Biochemist: A phenylalanine on a strand of our target, Wound-induced protein 1, meets two helices of an 87-residue minibinder.

The target sequence is: MEGEDSEKAKNKTTVTVLYQALTSKDVDVVHFLLAPYLEWWFHGPPTHQHLNRLLTGAPPYDSSFKFIPLSIIAFGSMVLVEGYDDVRSISWVYAWIFTDKIITQVMEYYNTSVTITRLSSLHIRSQLGNCQYVWQSKLSDNKSVPGLVLAL

The starting binder is: SKLKFDKEALDELAEEIKDDPEALAVFVLLYQFLKKAKFTSEEEIESILSALEELKKTFEEQGDDTGKEKVVELFINMVKKFREENQ

In silico complex, binder last:
């Protein structure tokens, strides 16, 4: 009937089960759902490496953090999961990439954003060029994380 | 008013770029940005289009990787279509 839509529905179901396991800290189920050689990209402050710390057995920076998704959306072989913790001001997004029905890549985005900024000074423009983007986060800890600052 | 996404085009693009981590990052970040954007004036629409056109030009000038450029071009077309439908 709808083979591609059926595959997307299966991938969304797998990610739903994954987040149930993450929430219950059922590490065996999480490992079962992930490829043995997972490609892993983390973007955010190091204190938000919640997934890595769970899967490696490291103590959490914040044991009260919960993997509660607000939305799960599939685009082709990618499943995006959004969450937000208003109390702690933690915005997070996960991209889970499937190859042959197995999760083979994960991209984590904690407190990342796109910011459109107009550069009104000619001095600033000559240093940065014309309207450019920069892979940076507006974090205070000097760590460079992915984010788009669209300078006009 | 909110942007209406072309889900089929996004599906096809995500599949095409699934082995290109930089293009995937651009896809995810722009999707999240545009999903939250409120297009309440012509000036906001033109500002966003101008930013996206400059981003596309930047990726073109980097050379040899068309994945990031394709992502930006798709979102540009969606914003342009939104502008036409809301004028």
């Amino acid at each position: 009937m709808e083979g591609e839509d059926s595959e997307k529905a299966k991938n969304k179901t797998t990610v739903t089960v994954l987040y149930q396991a993450l929430t219950s800290k059922d590490v065996d189920v999480v490992h079962f759902l992930l490829a043995p050689y997972l490609e892993w990209w983390f973007h955010g402050p190091p204190t938000h490496q919640h997934l890595n710390r769970l899967l490696t057995g490291a103590p959490p920076y914040d044991s009260s953090f919960k993997f509660i998704p607000l939305s799960i959306i599939a685009f082709g072989s990618m499943v995006l999961v959004e969450g937000y913790d208003d109390v702690r001001s933690i915005s997070w997004v996960y991209a889970w990439i499937f190859t042959d029905k197995i999760i083979t890549q994960v991209m984590e985005y904690y407190n990342t954003s796109v910011t459109i900024t107009r550069l009104s000074s000619l001095h600033i423009r000559s240093q940065l060029g014309n309207c450019q983007y920069v892979w940076q986060s507006k974090l205070s800890d000097n760590k460079s994380v992915p984010g788009l600052v669209l300078a006009l | 008013s909110k942007l209406k996404f072309d889900k089929e085009a996004l599906d096809e693009l995500a599949e095409e770029i699934k082995d290109d981590p930089e293009a995937l990052a651009v896809f995810v970040l722009l999707y999240q940005f545009l999903k939250k954007a409120k297009f309440t004036s012509e000036e906001e629409i033109e500002s966003i289009l101008s930013a996206l056109e400059e981003l596309k030009k930047t990726f073109e000038e980097q050379g040899d990787d068309t994945g990031k450029e394709k992502v930006v071009e798709l979102f540009i077309n969606m914003v342009k279509k939104f502008r036409e439908e809301n004028q």

Structural biologist: That is target Phe75. Every structure and outcome we discuss is a computed prediction, plausible but unconfirmed by measurement.

Biochemist: Take the binder edits Leu24Met/Leu29Tyr/Leu55Phe. Leu24 touches target Met107, Leu29 target Tyr109 and Trp135, and Leu55 target Tyr133 and Leu150. Should we expect a downgrade?

Structural biologist: Yes, a large predicted downgrade. Met24 adds target Met78, Tyr29 trades target Trp135 for a hydrogen bond to Thr112, and Phe55 trades target Tyr133 for Leu148. The rings may fit poorly, but no edit can be blamed alone.

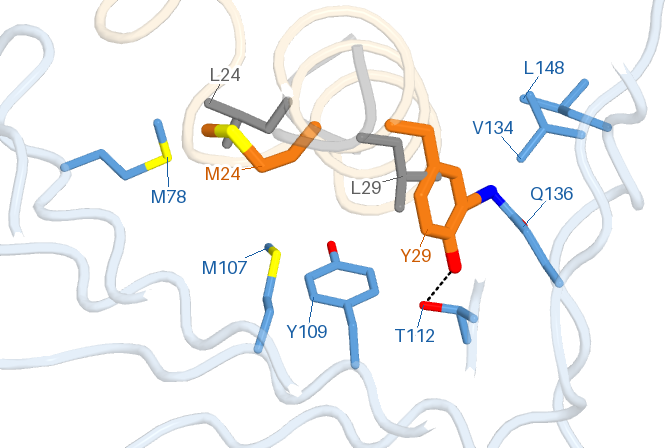
Leu29Tyr and Leu24Met near target Met78, Met107, Tyr109 and Thr112, with old side chains gray, new ones orange and target residues blue. In every panel, a dashed line is a polar contact in that particular model; the description keeps to bonds found in a majority of the models.

Biochemist: Binder Glu15 hydrogen-bonds to target Ser77, Lys18's backbone to target Gln105, and Val28 rests against target Met78, Leu80 and Tyr109. Is Glu15Ile/Lys18Arg/Val28Leu an upgrade?

Structural biologist: No, a large downgrade in the model. Those hydrogen bonds disappear, and Leu28 exchanges target Met78 for Val93 as the binder shifts. Lost polar anchoring and crowding could both contribute.

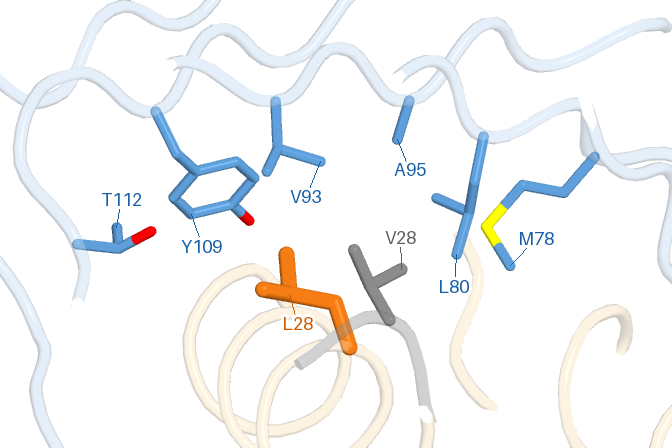
Val28Leu among target Met78, Leu80, Val93 and Tyr109.

Biochemist: Binder Gln62 hydrogen-bonds to target Tyr133. Would Gln62Arg strengthen the grip?

Structural biologist: No, predicted binding stays roughly where it was. In a different pose, Arg62 touches target Leu70 and forms a salt bridge with Glu82, perhaps an even trade. The starting design remains the best design so far.

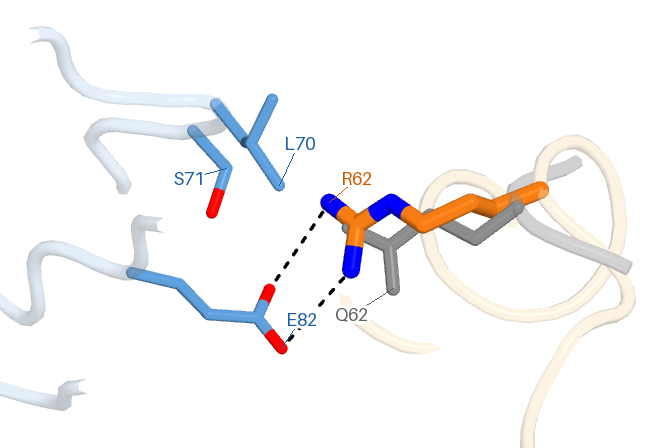
Gln62Arg near target Leu70 and Glu82, with the old binder laid onto the new pose.

Biochemist: Binder Asp19 grazes target Gln105, Phe27 lies against target Phe75 and Met78, and Leu30 against target Leu148. Could Asp19Met/Phe27Met/Leu30Phe give a tighter hold?

Structural biologist: No, a much looser hold is predicted. The variant has no reliable placement, so contacts cannot explain why.

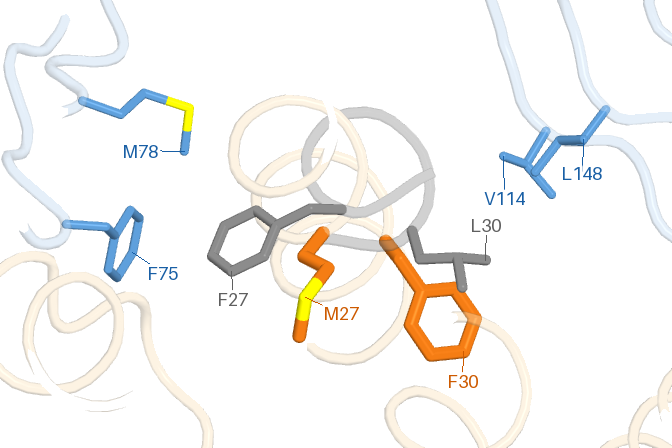
Phe27Met and Leu30Phe laid onto the earlier pose, near target Phe75, Met78 and Leu148.

Biochemist: Binder Ala25 scarcely reaches target Met107 and Tyr109, Lys36 brushes target Glu82, and Ala51 meets target Ile116, Leu150 and Leu152. Should Ala25Asp/Lys36Arg/Ala51Lys count as a downgrade?

Structural biologist: No, a predicted upgrade, and all three edits carry forward. Asp25 hydrogen-bonds to target His43 and Tyr109, Arg36 makes only glancing contact, and Lys51 keeps just target Ile116. A carboxylate accepts hydrogen bonds that alanine's methyl cannot, which may help, though its contribution is not isolated.

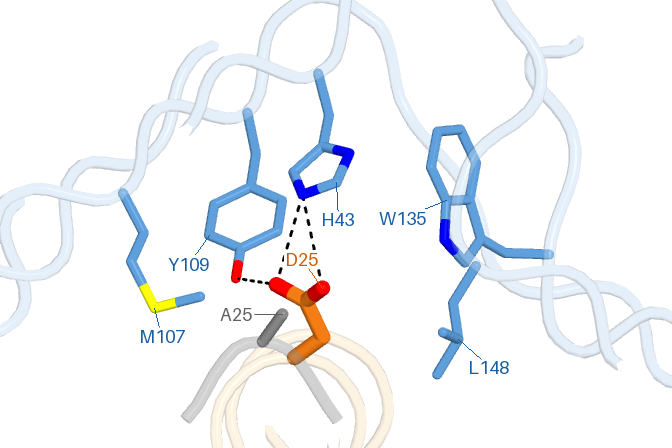
Ala25Asp beside target His43, Tyr109 and Leu148.

Biochemist: Binder Asp11 forms a salt bridge with target Lys8 and a hydrogen bond to the target's Gly76 backbone. Is Asp11Tyr an upgrade on our new design?

Structural biologist: No, a steep computed downgrade. Tyr11 leans on target Lys8, Phe75 and Gly76, but the polar links vanish and binder Ala14 leaves target Phe75. Bulk seems a poor substitute for hydrogen bonding here.

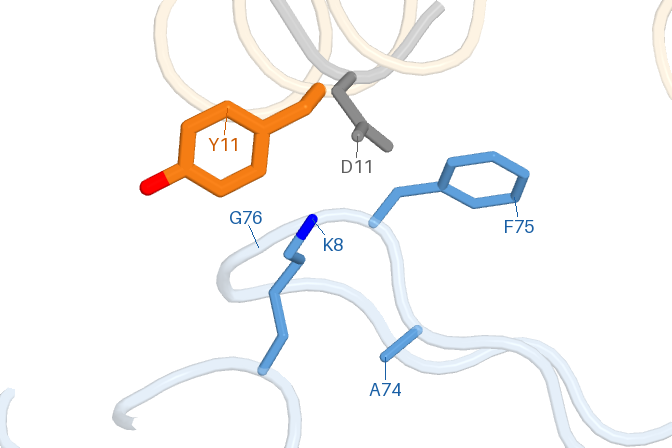
Asp11Tyr near target Lys8, Phe75 and Gly76.

Biochemist: Binder Gln32 sits against target Val93. Would Gln32Val strengthen the grip?

Structural biologist: Yes, it strengthens predicted binding and joins the best design so far. Val32 still meets target Val93, while the binder shifts away from target Val114 and Ile116. A compact nonpolar side chain probably suits that hydrophobic partner better than an amide, which is costly to remove from water.

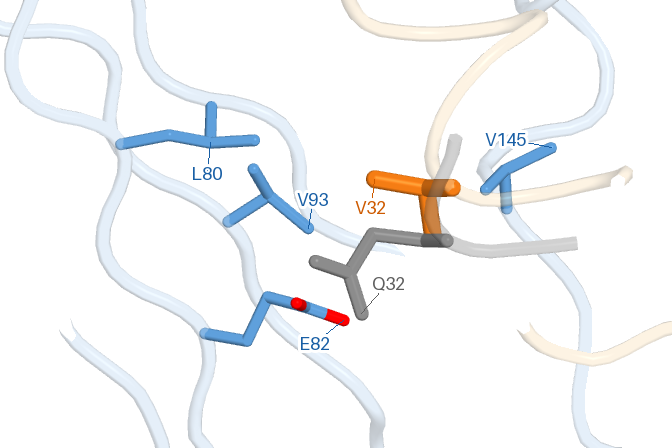
Gln32Val near target Leu80, Glu82 and Val93.

Biochemist: Binder Arg36 now pairs with target Glu82 and hydrogen-bonds to Ser91. Binder Tyr31 touches target Phe75 and Leu80, while binder Glu44 has no lasting contact. Could Tyr31Arg/Arg36Pro/Glu44Pro tighten the hold?

Structural biologist: No, the expected hold is far looser, with no trustworthy pose. Prolines may disrupt both edited helices, and losing the aromatic ring could also hurt.

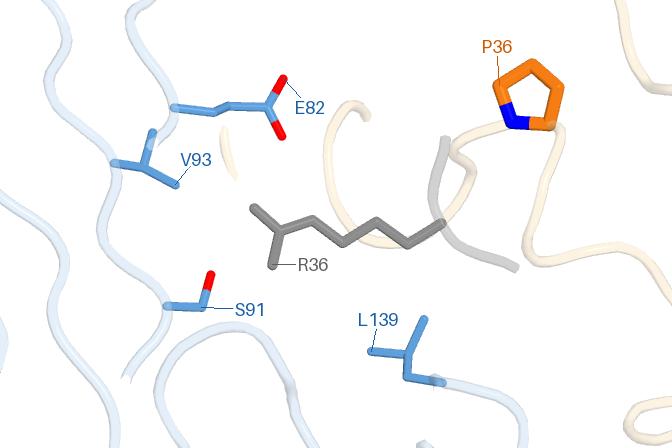
Arg36Pro laid onto the earlier pose, near target Glu82 and Ser91.

Biochemist: Back to binder Asp11, with its links to target Lys8 and Gly76. Should Asp11Ser be considered a downgrade?

Structural biologist: No, essentially a lateral move in the model, so Asp11 stays. Ser11 hydrogen-bonds to target Lys8 and the Gly76 backbone, and touches Phe75. Set beside tyrosine, this suggests small size and hydrogen bonding matter more than charge.

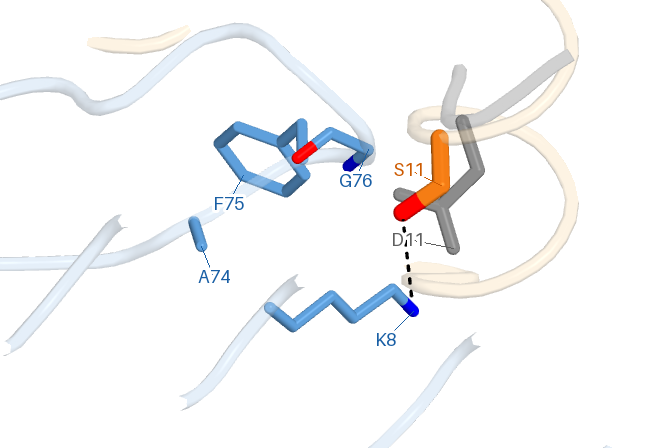
Asp11Ser near target Lys8, Phe75 and Gly76.

Biochemist: Binder Val32 touches target Val93, while binder Glu44 and Glu54 have no consistent partners. Is Val32Glu/Glu44Asn/Glu54His an upgrade?

Structural biologist: No, a large predicted downgrade, without a dependable pose. A charge beside target Val93 is a plausible culprit, but the other edits might destabilize their helix.

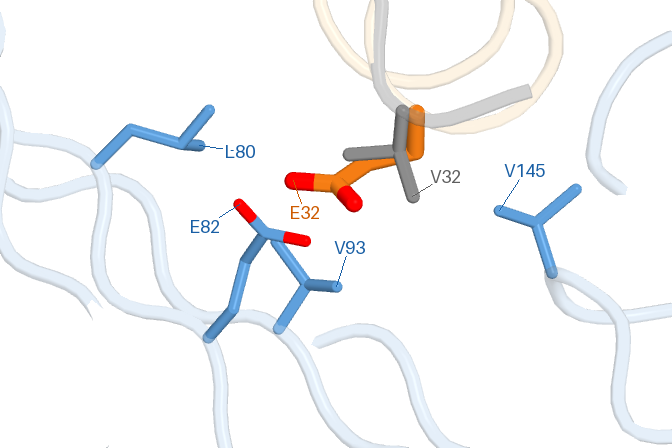
Val32Glu laid onto the earlier pose, near target Leu80, Glu82 and Val93.

Biochemist: Binder Lys7 touches target Ile73 and Phe75, bonds to Ala74's backbone and sits near the like-charged Lys8. Binder Val28 meets target Met78, Leu80 and Tyr109, and Leu29 meets target Tyr109 and Leu148. Would Lys7Asp/Val28Thr/Leu29Gln strengthen the grip?

Structural biologist: No, modelled binding hardly changes, and the edits are not kept. Asp7 only skims target Phe75, Thr28 retains target Leu80 and Tyr109, and Gln29 retains target Tyr109. Threonine resembles valine in shape, and relief of charge repulsion might offset the lost packing.

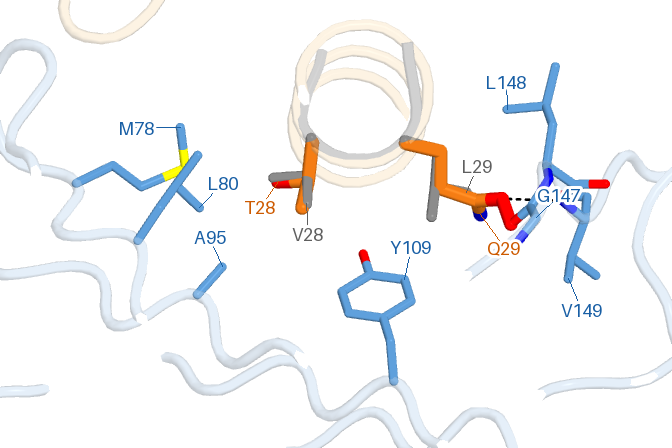
Leu29Gln and Val28Thr near target Met78, Leu80, Tyr109 and Leu148.

Biochemist: With binder Val28 still against target Met78, Leu80 and Tyr109, could Val28Phe alone give a tighter hold?

Structural biologist: No, a far looser one is predicted. Phe28 adds target Ala95 and Met107, but binder Leu24 loses target Ile97 and binder Phe27 loses target Met78. The ring probably wedges its neighbors away.

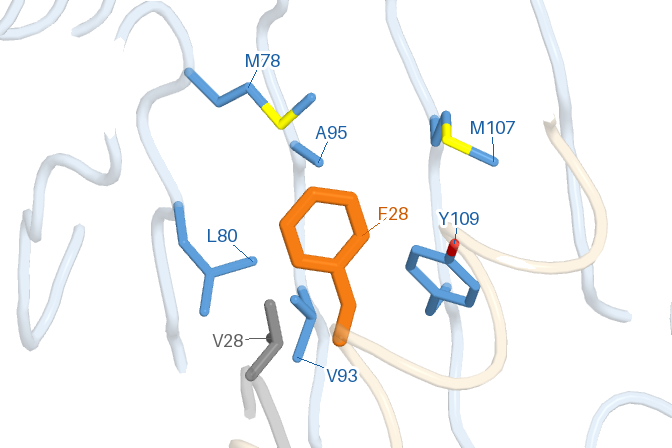
Val28Phe among target Met78, Leu80, Ala95, Met107 and Tyr109.

Biochemist: Binder Phe27 lies against target Phe75 and Met78. Should we call Phe27His a downgrade?

Structural biologist: Yes, a predicted downgrade. His27 keeps target Met78 but loses Phe75. The smaller, more polar ring likely covers this hydrophobic patch less well.

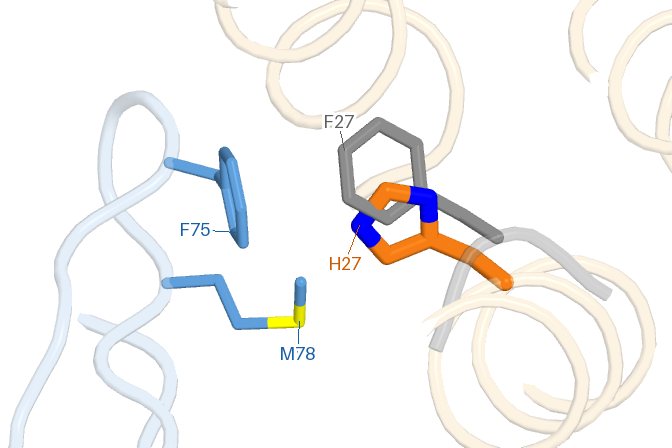
Phe27His beside target Phe75 and Met78.

Biochemist: Binder Asp25 hydrogen-bonds to target His43 and Tyr109, Phe33 touches target Val134, and binder Gln62 now lacks a regular partner. Is Asp25Ile/Phe33Trp/Gln62Arg an upgrade?

Structural biologist: No, a computed downgrade. Ile25 meets target Met107, Trp33 target Trp135 and Ser137, and Arg62 target Leu152. That packing may not repay the lost aspartate hydrogen bonds, though the effects are entangled.

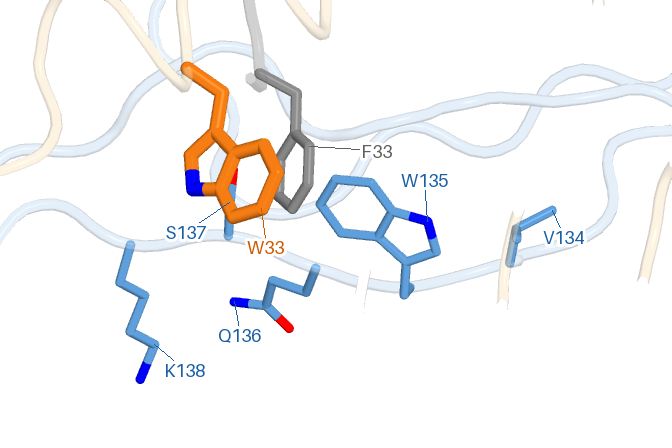
Phe33Trp near target Val134, Trp135 and Ser137.

Biochemist: Binder Glu15 bonds to target Ser77, Leu29 touches target Tyr109 and Leu148, and binder Glu54 has no stable contact. Would Glu15Asp/Leu29Lys/Glu54Asp strengthen the grip?

Structural biologist: No, predicted binding stays about level, leaving the best design so far unchanged. Asp15 preserves the bonds to target Ser77, Lys29 lies along target Tyr109 and Leu150, and binder Asp54 stays unengaged. Conserved chemistry may explain the tolerance, although binder Asp25 loses its bond to target His43.

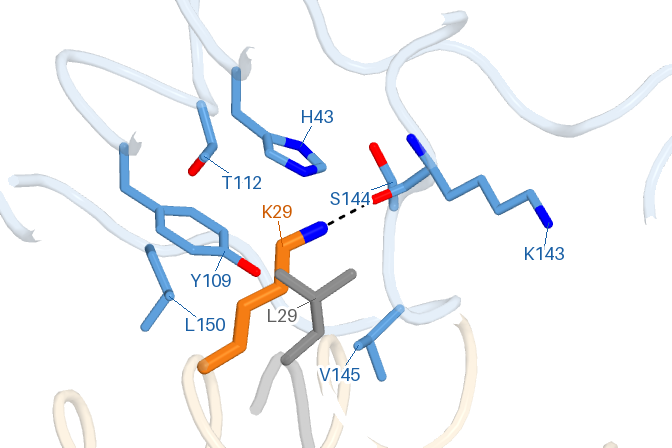
Leu29Lys near target His43, Tyr109 and Leu150.

Biochemist: Binder Lys35 hydrogen-bonds to target Ser71 and forms a salt bridge with Glu82. With binder Glu15 and Glu54 as before, could Glu15Leu/Lys35Tyr/Glu54Asn tighten the hold?

Structural biologist: No, the modelled hold is looser. Leu15 touches target Gly76 and Ser77 without hydrogen bonding, Tyr35 only brushes target Glu82, and Asn54 finds no steady partner. Lost polar links at either site could be responsible.

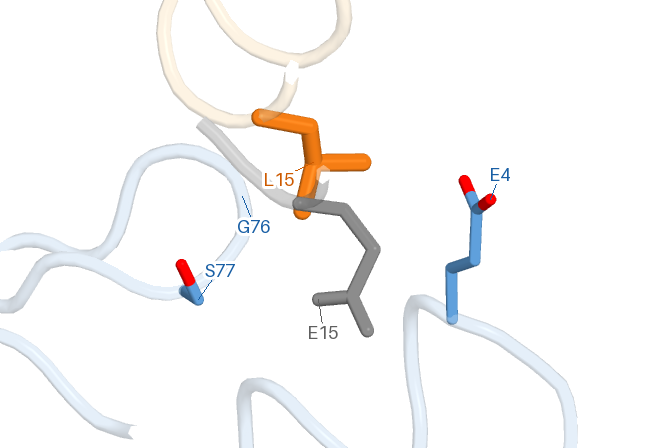
Glu15Leu beside target Gly76 and Ser77.

Biochemist: Which design comes out best overall?

Structural biologist: The one carrying Ala25Asp/Gln32Val/Lys36Arg/Ala51Lys, predicted to be far better than the start, with a confidently modelled interface.

Its sequence is: SKLKFDKEALDELAEEIKDDPEALDVFVLLYVFLKRAKFTSEEEIESILSKLEELKKTFEEQGDDTGKEKVVELFINMVKKFREENQ

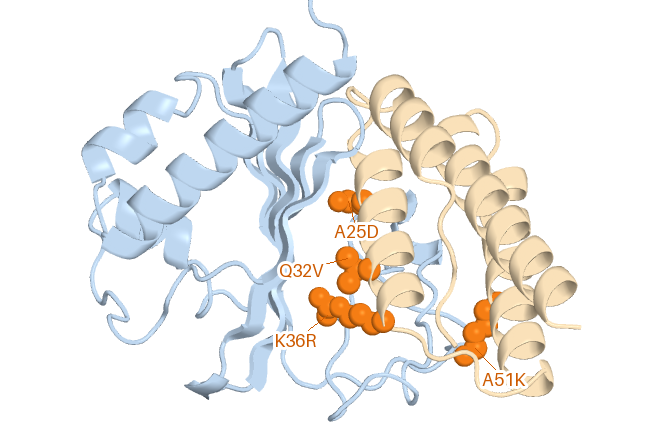
The final complex, with the target pale blue, the binder pale orange and side chains changed from the start as orange spheres.

Biochemist: So what does this target want from a binder?

Structural biologist: The predictions favor a closely fitted hydrophobic center. Binder Leu10, Ala14, Phe27 and Tyr31 gather around target Phe75, and phenylalanine beats histidine at 27. Binder position 28 suits something valine-sized, while 32 prefers valine to glutamine against target Val93.

Around that center, they favor matched polar groups: a small hydrogen-bonding residue at 11 for target Lys8 and Gly76, a carboxylate at 15 for target Ser77, aspartate at 25 for target His43 and Tyr109, and positive side chains at 35 and 36 for target Glu82. Of these, only position 11 is supported by single edits.

They argue against bulky rings at binder positions 11 and 28, even when those add contacts. More tentatively, they disfavor a negative charge at 32, prolines within the helices, and nonpolar replacements for the polar anchors.